The target is D,D-heptose 1,7-bisphosphate phosphatase from the Bacteroidota/Chlorobiota group.

Target sequence: MTRAVFLDRDGTINKEVNYLTRIEDLVIPEDVPPTLKRFKDLGFLNIIITNQSGIARGYLTTDALAEINSEIRRRLFGFYGQELIDAVYFSPFHPNGSIPEYKISSNCRKPGTGMIDRAVKEFDIDLSGSFLIGDSYSDMLCAQNAGVRSILLLAGHGQSAYKKCIEDNIQIDFFTEKISGSIMFIERKIKSDKFDKSHS

Starting nanobody (VHH), numbered sequentially along the chain: DVQLVESGGGLVQAGGSLRLSCAASGFTVSSTNMYWGRQAPGKGREWVSGIIPSDGRTAYASSVKGRFTISRDNAKNTLYLQMNNLKPEDTALYYCARLYTGPLTERIYWGQGTQVTVSS

In silico complex, binder last:
């Protein structure tokens, strides 16, 4: 079975700008490429799971989303000559959207686990050996619902997400200012996972 | 039915050139992120180059930059990799790949590969 790092896009891979619709607004923090590279070197799939309710709201099209994701992939590829994103899953749905085919409530939208469930089926993922990294309450609750270890980034929405998770008793397994801070936690859990299997 | 068929591999001496082709069917190359990857004996698959559809911008692995050129012929629905100044380290099975963009997902599909062997 394969291990994955599930990653929110906005506020995690790229800087949060509240409905990224234009490539000129795309900023990838400098520690993101080397961190994603390290996850690949550790044997993980890097899988983006992103709520894109801007599609339901009419702020962007699925073609515009694909163009933005292509530019993200191109920039990340350029650092190491390597594709650092193994897959993308997105939810265009929102019950309060204005575009009829996307104005629905869907388990694909985080905190629902539909995107994780699809990735598990397609890649035969071991969730117990996997992680989810995000900056929002919906990311942390999604991780809890899926039974995957959670890492909260305190940048972006992370400070308010932390407070709300405490109030609602939502588990956070690790938190850090920058995504690069997650590397030591993941490396420690890999060692712990191997020890438990060798003594079970 | 979607297919990626690589060709143009073979045996070449160090310093030589080869041009690989990837004939695509079941989708349009000009509207798709396309890639080349390779796998040397006893090693994992590594990425070589990519080309995006919107403006044709390209990216290369550092080990091949300046020697390899990715291109496409939209009329023939074909992706190319021009490989110049080949080195023994370039010996590998070379794969064409495409980004699948589904209703709710993106993922990468790989071809079957064509063998390139560079002798010293």
């Amino acid at each position: 079975m394969t291990r994955a790092v599930f990653l929110d896009r906005d506020g995690t891979i790229n800087k949060e700008v509240n409905y990224l619709t234009r490539i000129e607004d795309l900023v990838i923090p400098e520690d993101v490429p080397p961190t994603l590279k390290r996850f690949k070197d550790l044997g993980f799939l890097n899988i983006i799971i992103t709520n894109q309710s801007g599609i339901a709201r009419g702020y962007l099209t699925t073609d515009a989303l694909a163009e933005i994701n292509s530019e993200i992939r191109r920039r990340l590829f350029g650092f190491y000559g390597q594709e650092l994103i193994d897959a993308v899953y997105f939810s265009p749905f929102h019950p309060n959207g204005s575009i009829p085919e996307y104005k629905i409530s869907s388990n694909c939208r985080k905190p629902g686990t539909g995107m994780i469930d699809r990735a598990v089926k397609e890649f035969d993922i071991d969730l117990s050996g996997s992680f989810l990294i995000g900056d929002s309450y919906s990311d942390m609750l999604c991780a809890q619902n899926a039974g995957v270890r959670s890492i909260l980034l305190l940048a972006g929405h992370g400070q308010s997400a932390y407070k709300k998770c405490i109030e609602d008793n939502i588990q956070i397994d690790f938190f850090t200012e920058k995504i690069s801070g997650s590397i030591m936690f993941i490396e420690r859990k890999i060692k712990s996972d191997k020890f438990d299997k060798s003594h079970s | 039915d979607v297919q990626l068929v690589e060709s143009g591999g073979g045996l070449v001496q160090a310093g030589g050139s080869l041009r690989l082709s990837c004939a695509a069917s079941g989708f349009t190359v000009s509207s798709t992120n396309m890639y080349w990857g390779r796998q040397a004996p006893g090693k994992g698959r590594e990425w070589v180059s990519g080309i995006i559809p919107s403006d044709g911008r390209t990216a290369y692995a550092s080990s091949v930059k300046g020697r390899f050129t990715i291109s496409r012929d939209n009329a023939k629905n074909t992706l190319y990799l021009q490989m110049n100044n080949l080195k023994p380290e370039d010996t590998a099975l070379y794969y064409c790949a495409r980004l699948y963009t589904g209703p709710l997902t993106e993922r990468i599909y790989w071809g079957q590969g064509t063998q390139v062997t560079v002798s010293s």

Every structure and outcome here is a computed prediction of the interface, with nothing measured in a lab.

The first variant, L104V in CDR3, was expected to bind about as well as the starting design, which remained the incumbent. Leucine and valine both rested against target P92 and F93, and both made a backbone-to-backbone hydrogen bond with target F90. That bond needs no particular side chain, which may be why the shorter valine sufficed.

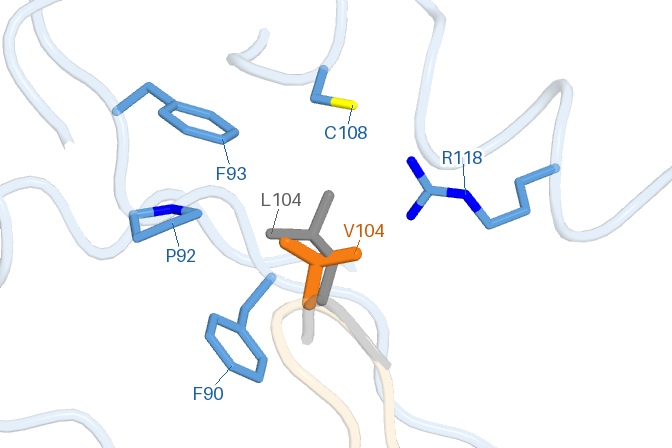
L104V near target F90, P92, F93 and R118, with the old side chain in gray, the new one in orange and target residues in blue. Throughout, dashed lines are the polar contacts of just the one model drawn; a bond that most other predictions lack is treated as absent in the text.

I52N/L104W gave what was expected to be a weaker binder. In CDR2, asparagine still lay against target R74, as isoleucine had. The tryptophan kept leucine's contacts and added packing on target F90. With nothing lost, the contacts did not explain the decline, and neither change could be blamed alone.

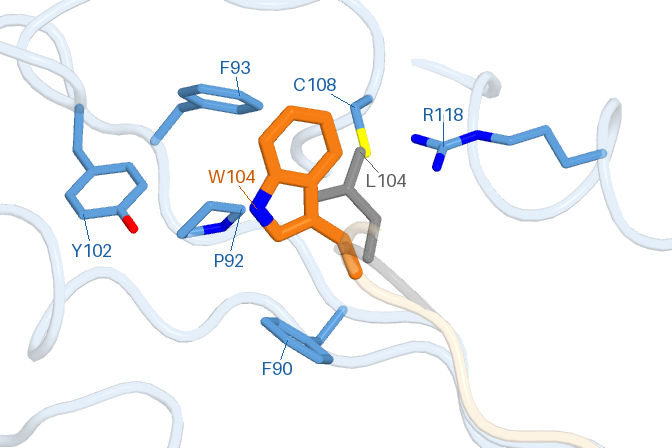
L104W among target F90, P92, F93, Y102, C108 and R118.

With N33S in CDR1, the nanobody was also expected to be a weaker binder. N33 had formed a hydrogen bond with target S70, whereas serine only grazed that residue. Serine can make hydrogen bonds too, but it was probably too short to bridge this gap.

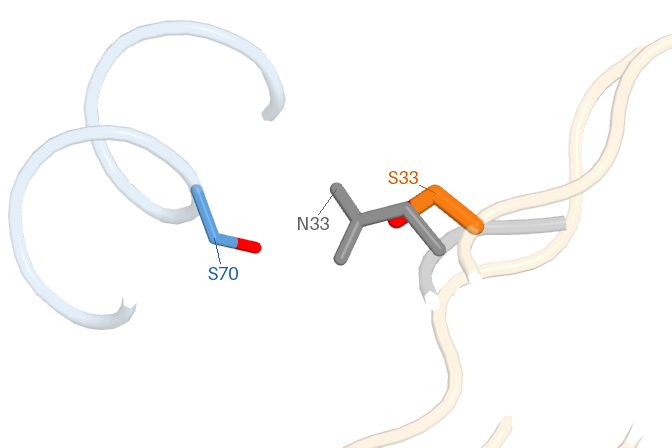
N33S opposite target S70.

R107L in CDR3 was expected to be a stronger binder and became the incumbent. Arginine had formed a salt bridge with target E122, while leucine packed against both E122 and its neighbor F123. Exposed salt bridges often contribute little because water competes for the charges, so covering an aromatic ring with a nonpolar side chain was plausibly the better trade.

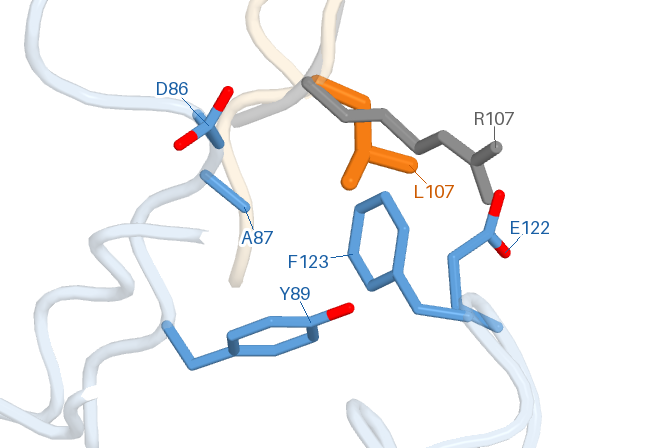
R107L beside target A87, Y89, E122 and F123.

Changing that leucine again, with L107F, produced a variant expected to be a much weaker binder. Phenylalanine kept the contact with target F123 but exchanged E122 for A87. Elsewhere, binder L104 gained packing on target F90, and binder E106 lost its hydrogen bond to target N69. The larger, rigid ring may have nudged CDR3 out of its preferred position.

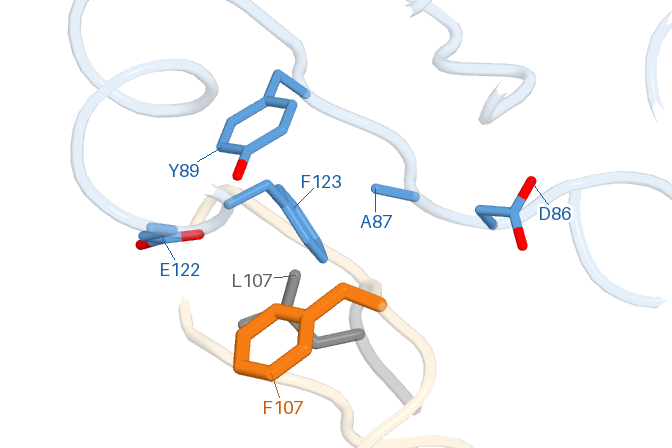
L107F with target A87, Y89, E122 and F123.

T32D/I52Y was likewise expected to be a far weaker binder than the incumbent. T32 in CDR1 had made no consistent contact, while I52 had packed on target R74 and F77. The variant could not be placed reliably on the target, so there was no telling whether the new charge, the tyrosine or both were responsible.

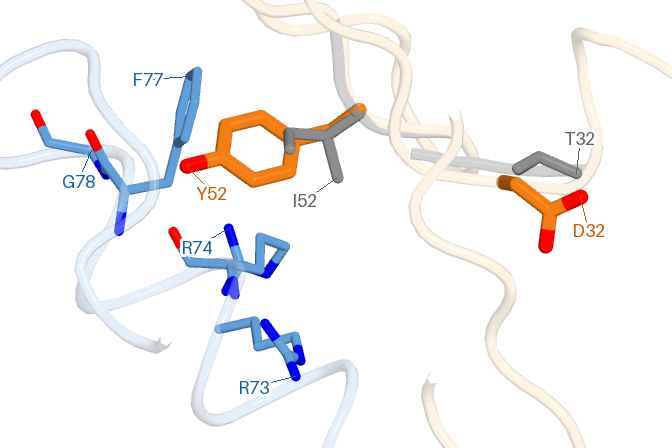
T32D/I52Y superimposed on the incumbent's pose, near target R73, R74, F77 and G78.

For A59L/E106W, the expectation was again a much weaker binder. A59 in CDR2 had sat against target F77 and G81. E106 in CDR3 had formed a salt bridge with target R73, a hydrogen bond with N69 and a backbone-to-backbone hydrogen bond with V88, while also packing on N69 and V88. With both side chains enlarged, no dependable binding pose emerged.

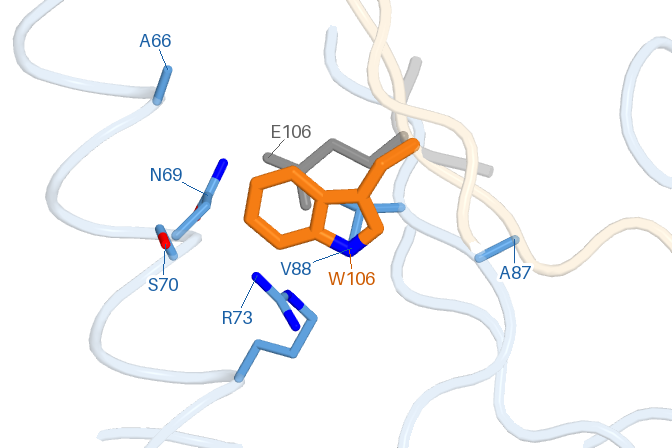
The E106W change of A59L/E106W, near target N69, S70, R73 and V88.

E106W alone was also expected to be a much weaker binder, and its placement was again uncertain. This change was therefore enough to cause a large loss, leaving the effect of A59L unknown. Tryptophan cannot replace glutamate's charge pairing with target R73, and its bulk may also have disturbed the backbone bond to target V88.

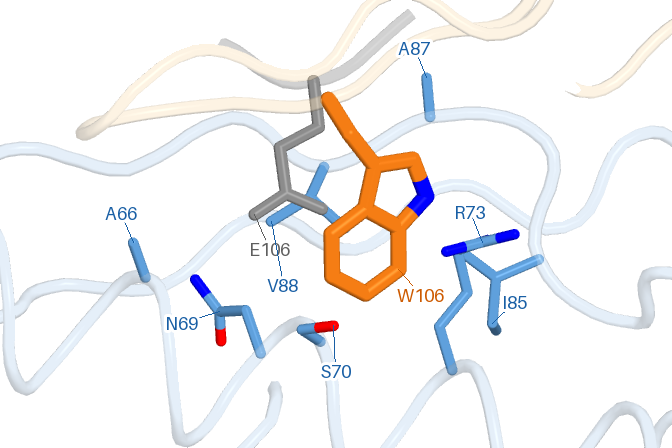
E106W alone, surrounded by target N69, R73, I85, A87 and V88.

P103A in CDR3 left the expected binding about the same and was not carried forward. Proline and alanine each only brushed target F90. Binder I52 lost its packing on target F77, as did binder A59 on target G81, at no evident cost. The loop apparently did not depend on proline's rigidity here.

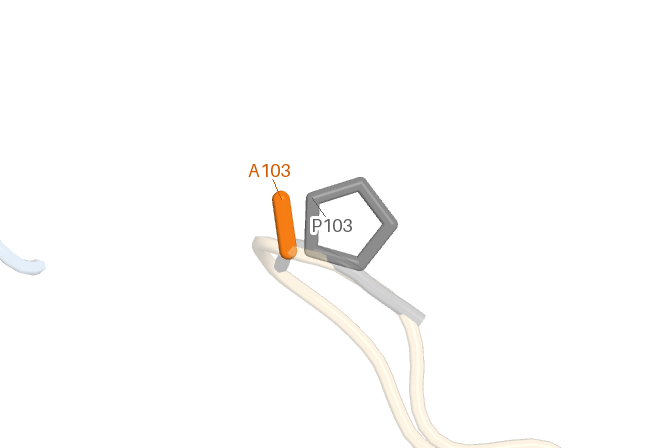
P103A, with no target residue close enough to be drawn.

The E106Q variant was expected to be a weaker binder. Glutamine kept the backbone bond and packing with target V88, but the salt bridge to target R73 became a hydrogen bond, and the contacts with target N69 gave way to a hydrogen bond with the backbone of target A66. Binder R57 gained packing on target R74, while binder Y35, I52 and A59 lost theirs on target E83, F77 and G81, respectively. Since glutamine is nearly the same size as glutamate, the negative charge itself probably mattered.

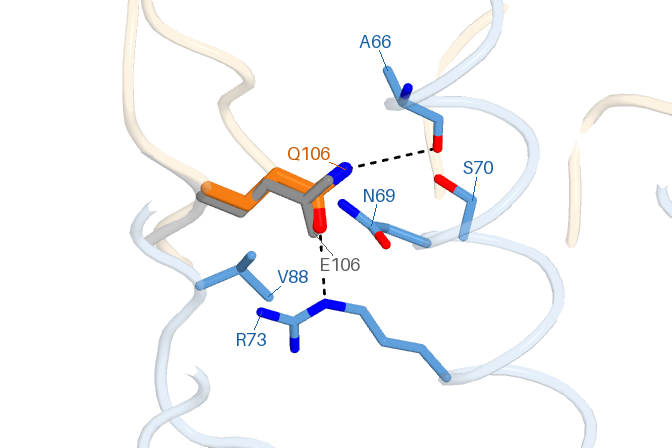
E106Q among target A66, N69, S70, R73 and V88.

R57F in CDR2 was expected to be a much stronger binder, and the incumbent became R57F/R107L. Arginine had held a positive charge close to target R74, which is also positive. Phenylalanine instead packed on target R74 and G78. The likely benefit was relief from repulsion, together with a flat ring suited to lying against an arginine and the exposed backbone at a glycine. Binder I52 and A59 lost their respective packing on target F77 and G81, but the gain prevailed.

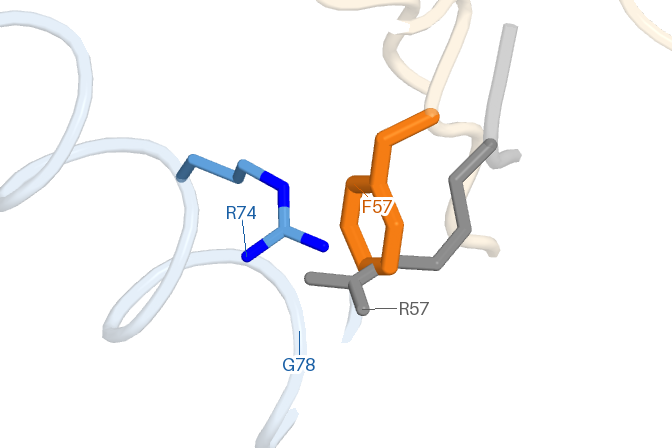
R57F next to target R74 and G78.

On this new background, E106F was expected to be a far weaker binder. Glutamate had still been engaging target N69, R73 and V88, and the phenylalanine variant had no trustworthy pose. As with tryptophan, a bulky, uncharged ring seemed to suit this polar site even less than glutamine did.

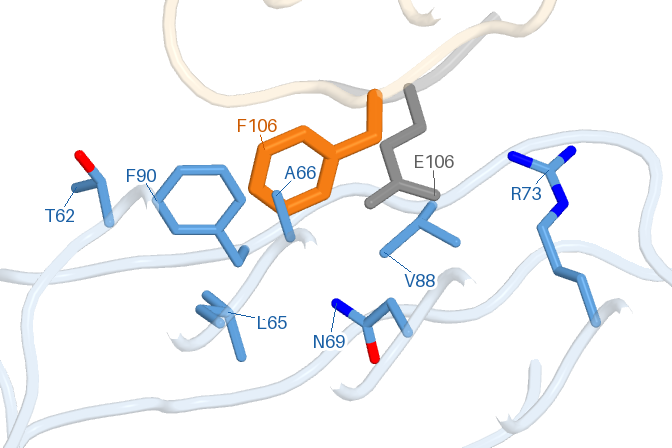
E106F near target L65, A66, N69, R73, V88 and F90.

A much weaker binder was also expected from I108R in CDR3. Isoleucine had made only glancing contact with target R73, E83, I85 and D86, and the variant's position on the target was unresolved. Such light contacts did not explain so large a loss. Despite the acidic residues nearby, arginine may have been too long for the space or too close to target R73.

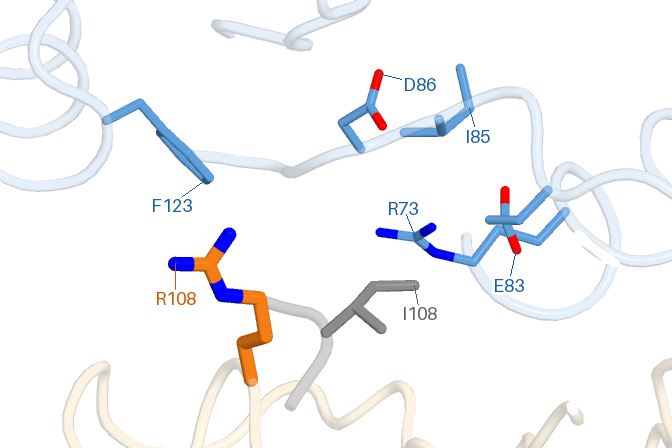
I108R superimposed on the incumbent's pose, beside target R73, E83, I85, D86 and F123.

L99Q, also in CDR3, was expected to be a much weaker binder. Leucine had packed on target R73, and glutamine kept that packing while adding a hydrogen bond to it, so the contacts alone gave no reason for the drop. One possibility is that the new bond did not repay the cost of stripping water from an amide in a spot suited to a nonpolar group.

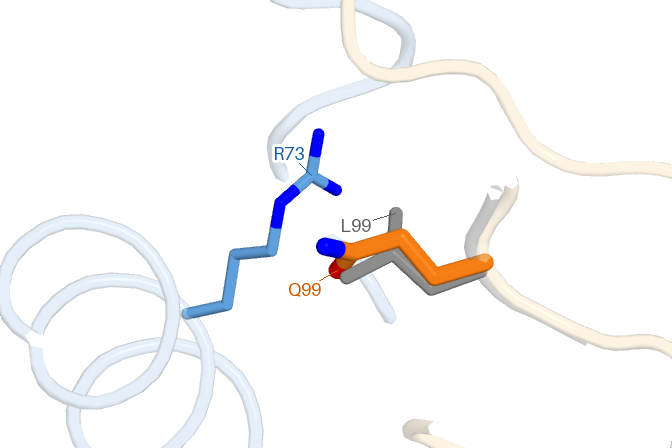
L99Q alongside target R73.

L104M was expected to be neither a stronger nor a weaker binder, so leucine stayed. Methionine preserved the backbone bond to target F90 and the packing on P92 and F93, losing only the contact with target R118. Together with the valine result, this suggested that the position accepts several medium-sized nonpolar side chains.

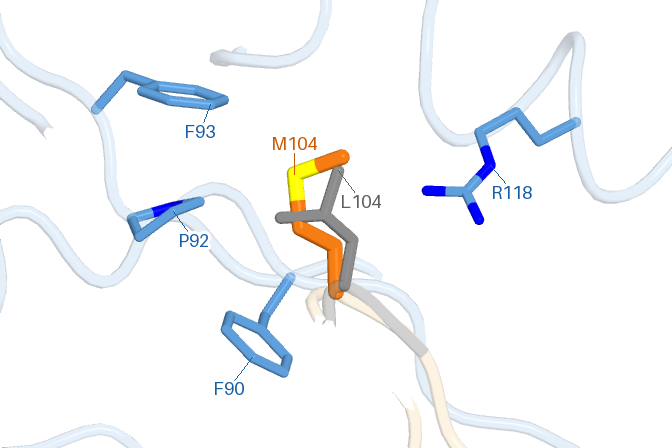
L104M with target F90, P92, F93 and R118.

The L107V variant was expected to be a much weaker binder. Valine still touched target F123 but no longer packed on E122, while binder L104 gained contact with target F90. Since both the smaller valine and the larger phenylalanine fared badly, leucine's length and shape seemed to matter beyond its hydrophobicity.

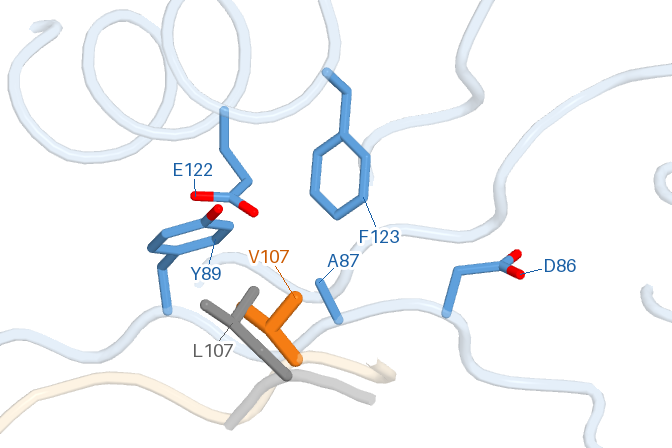
L107V facing target A87, Y89, E122 and F123.

With L99K/L107Y, the expectation was a far weaker binder. The incumbent's L99 had packed on target R73 and its L107 on target E122 and F123, but the variant yielded no reliable arrangement. Lysine would put a positive charge beside target R73, and tyrosine might share phenylalanine's poor fit, although their effects could not be separated.

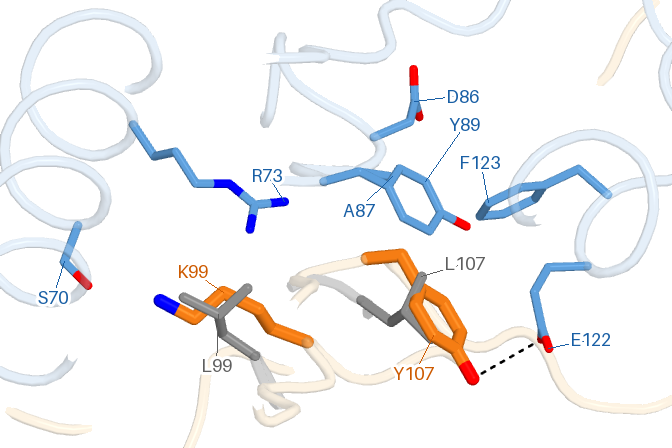
L99K/L107Y near target S70, R73, Y89, E122 and F123.

I52F/T105G was expected to be a stronger binder and became the incumbent. Where I52 had packed only on target R74, phenylalanine spread across R73, R74 and F77. In CDR3, T105 had packed on target Y89, whereas glycine merely skimmed V88, Y89 and F90. Binder D55 lost a salt bridge with target R74, and binder E106 stopped packing on target N69 but kept its hydrogen bond. Broader coverage of the target helix could explain the gain, as could the backbone freedom of glycine, but neither change was tried alone.

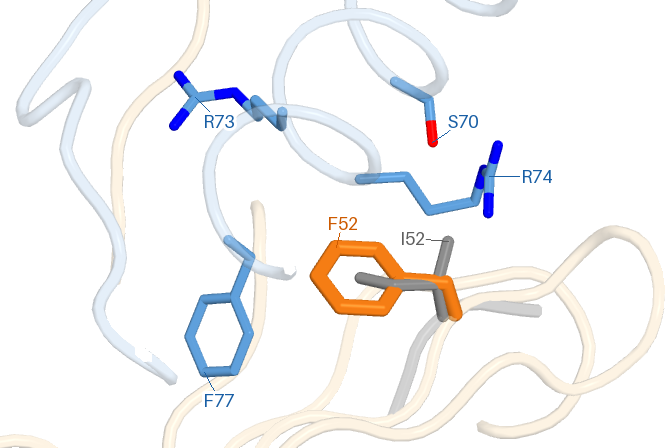
I52F beside target S70, R73, R74 and F77.

The best design overall was I52F/R57F/T105G/R107L. It was expected to be a much stronger binder than the starting nanobody, and its interface was predicted with confidence.

Final sequence: DVQLVESGGGLVQAGGSLRLSCAASGFTVSSTNMYWGRQAPGKGREWVSGIFPSDGFTAYASSVKGRFTISRDNAKNTLYLQMNNLKPEDTALYYCARLYTGPLGELIYWGQGTQVTVSS

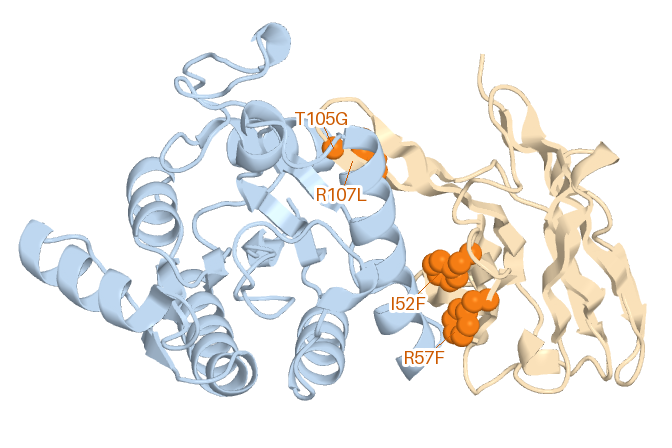
The whole final complex, with the target in pale blue, the binder in pale orange and the side chains that differ from the start as orange spheres.

Against this target, the predictions favored a polar anchor surrounded by well-fitted nonpolar side chains. The anchor was binder E106, which paired with target R73 and hydrogen-bonded to N69, while the CDR3 backbone at 104 and 106 bonded to the target strand at F90 and V88. Leucine was preferred at 99, against target R73, and at 107, against target E122 and F123. Along the target helix, the predictions favored asparagine at 33 to reach S70, phenylalanine at 57 over R74 and G78, and phenylalanine at 52 when accompanied by glycine at 105. Binder Y35, W47, A59 and I108 completed the modelled interface around target F77, Q82 and E83. There was some latitude at 103, which accepted alanine, and at 104, which accepted valine or methionine.

The predictions disfavored removing the charge at 106, especially for an aromatic ring, as well as serine at 33, glutamine at 99, and valine or phenylalanine at 107. They also argued against arginine at 57 or 108, near the target's own R74 and R73.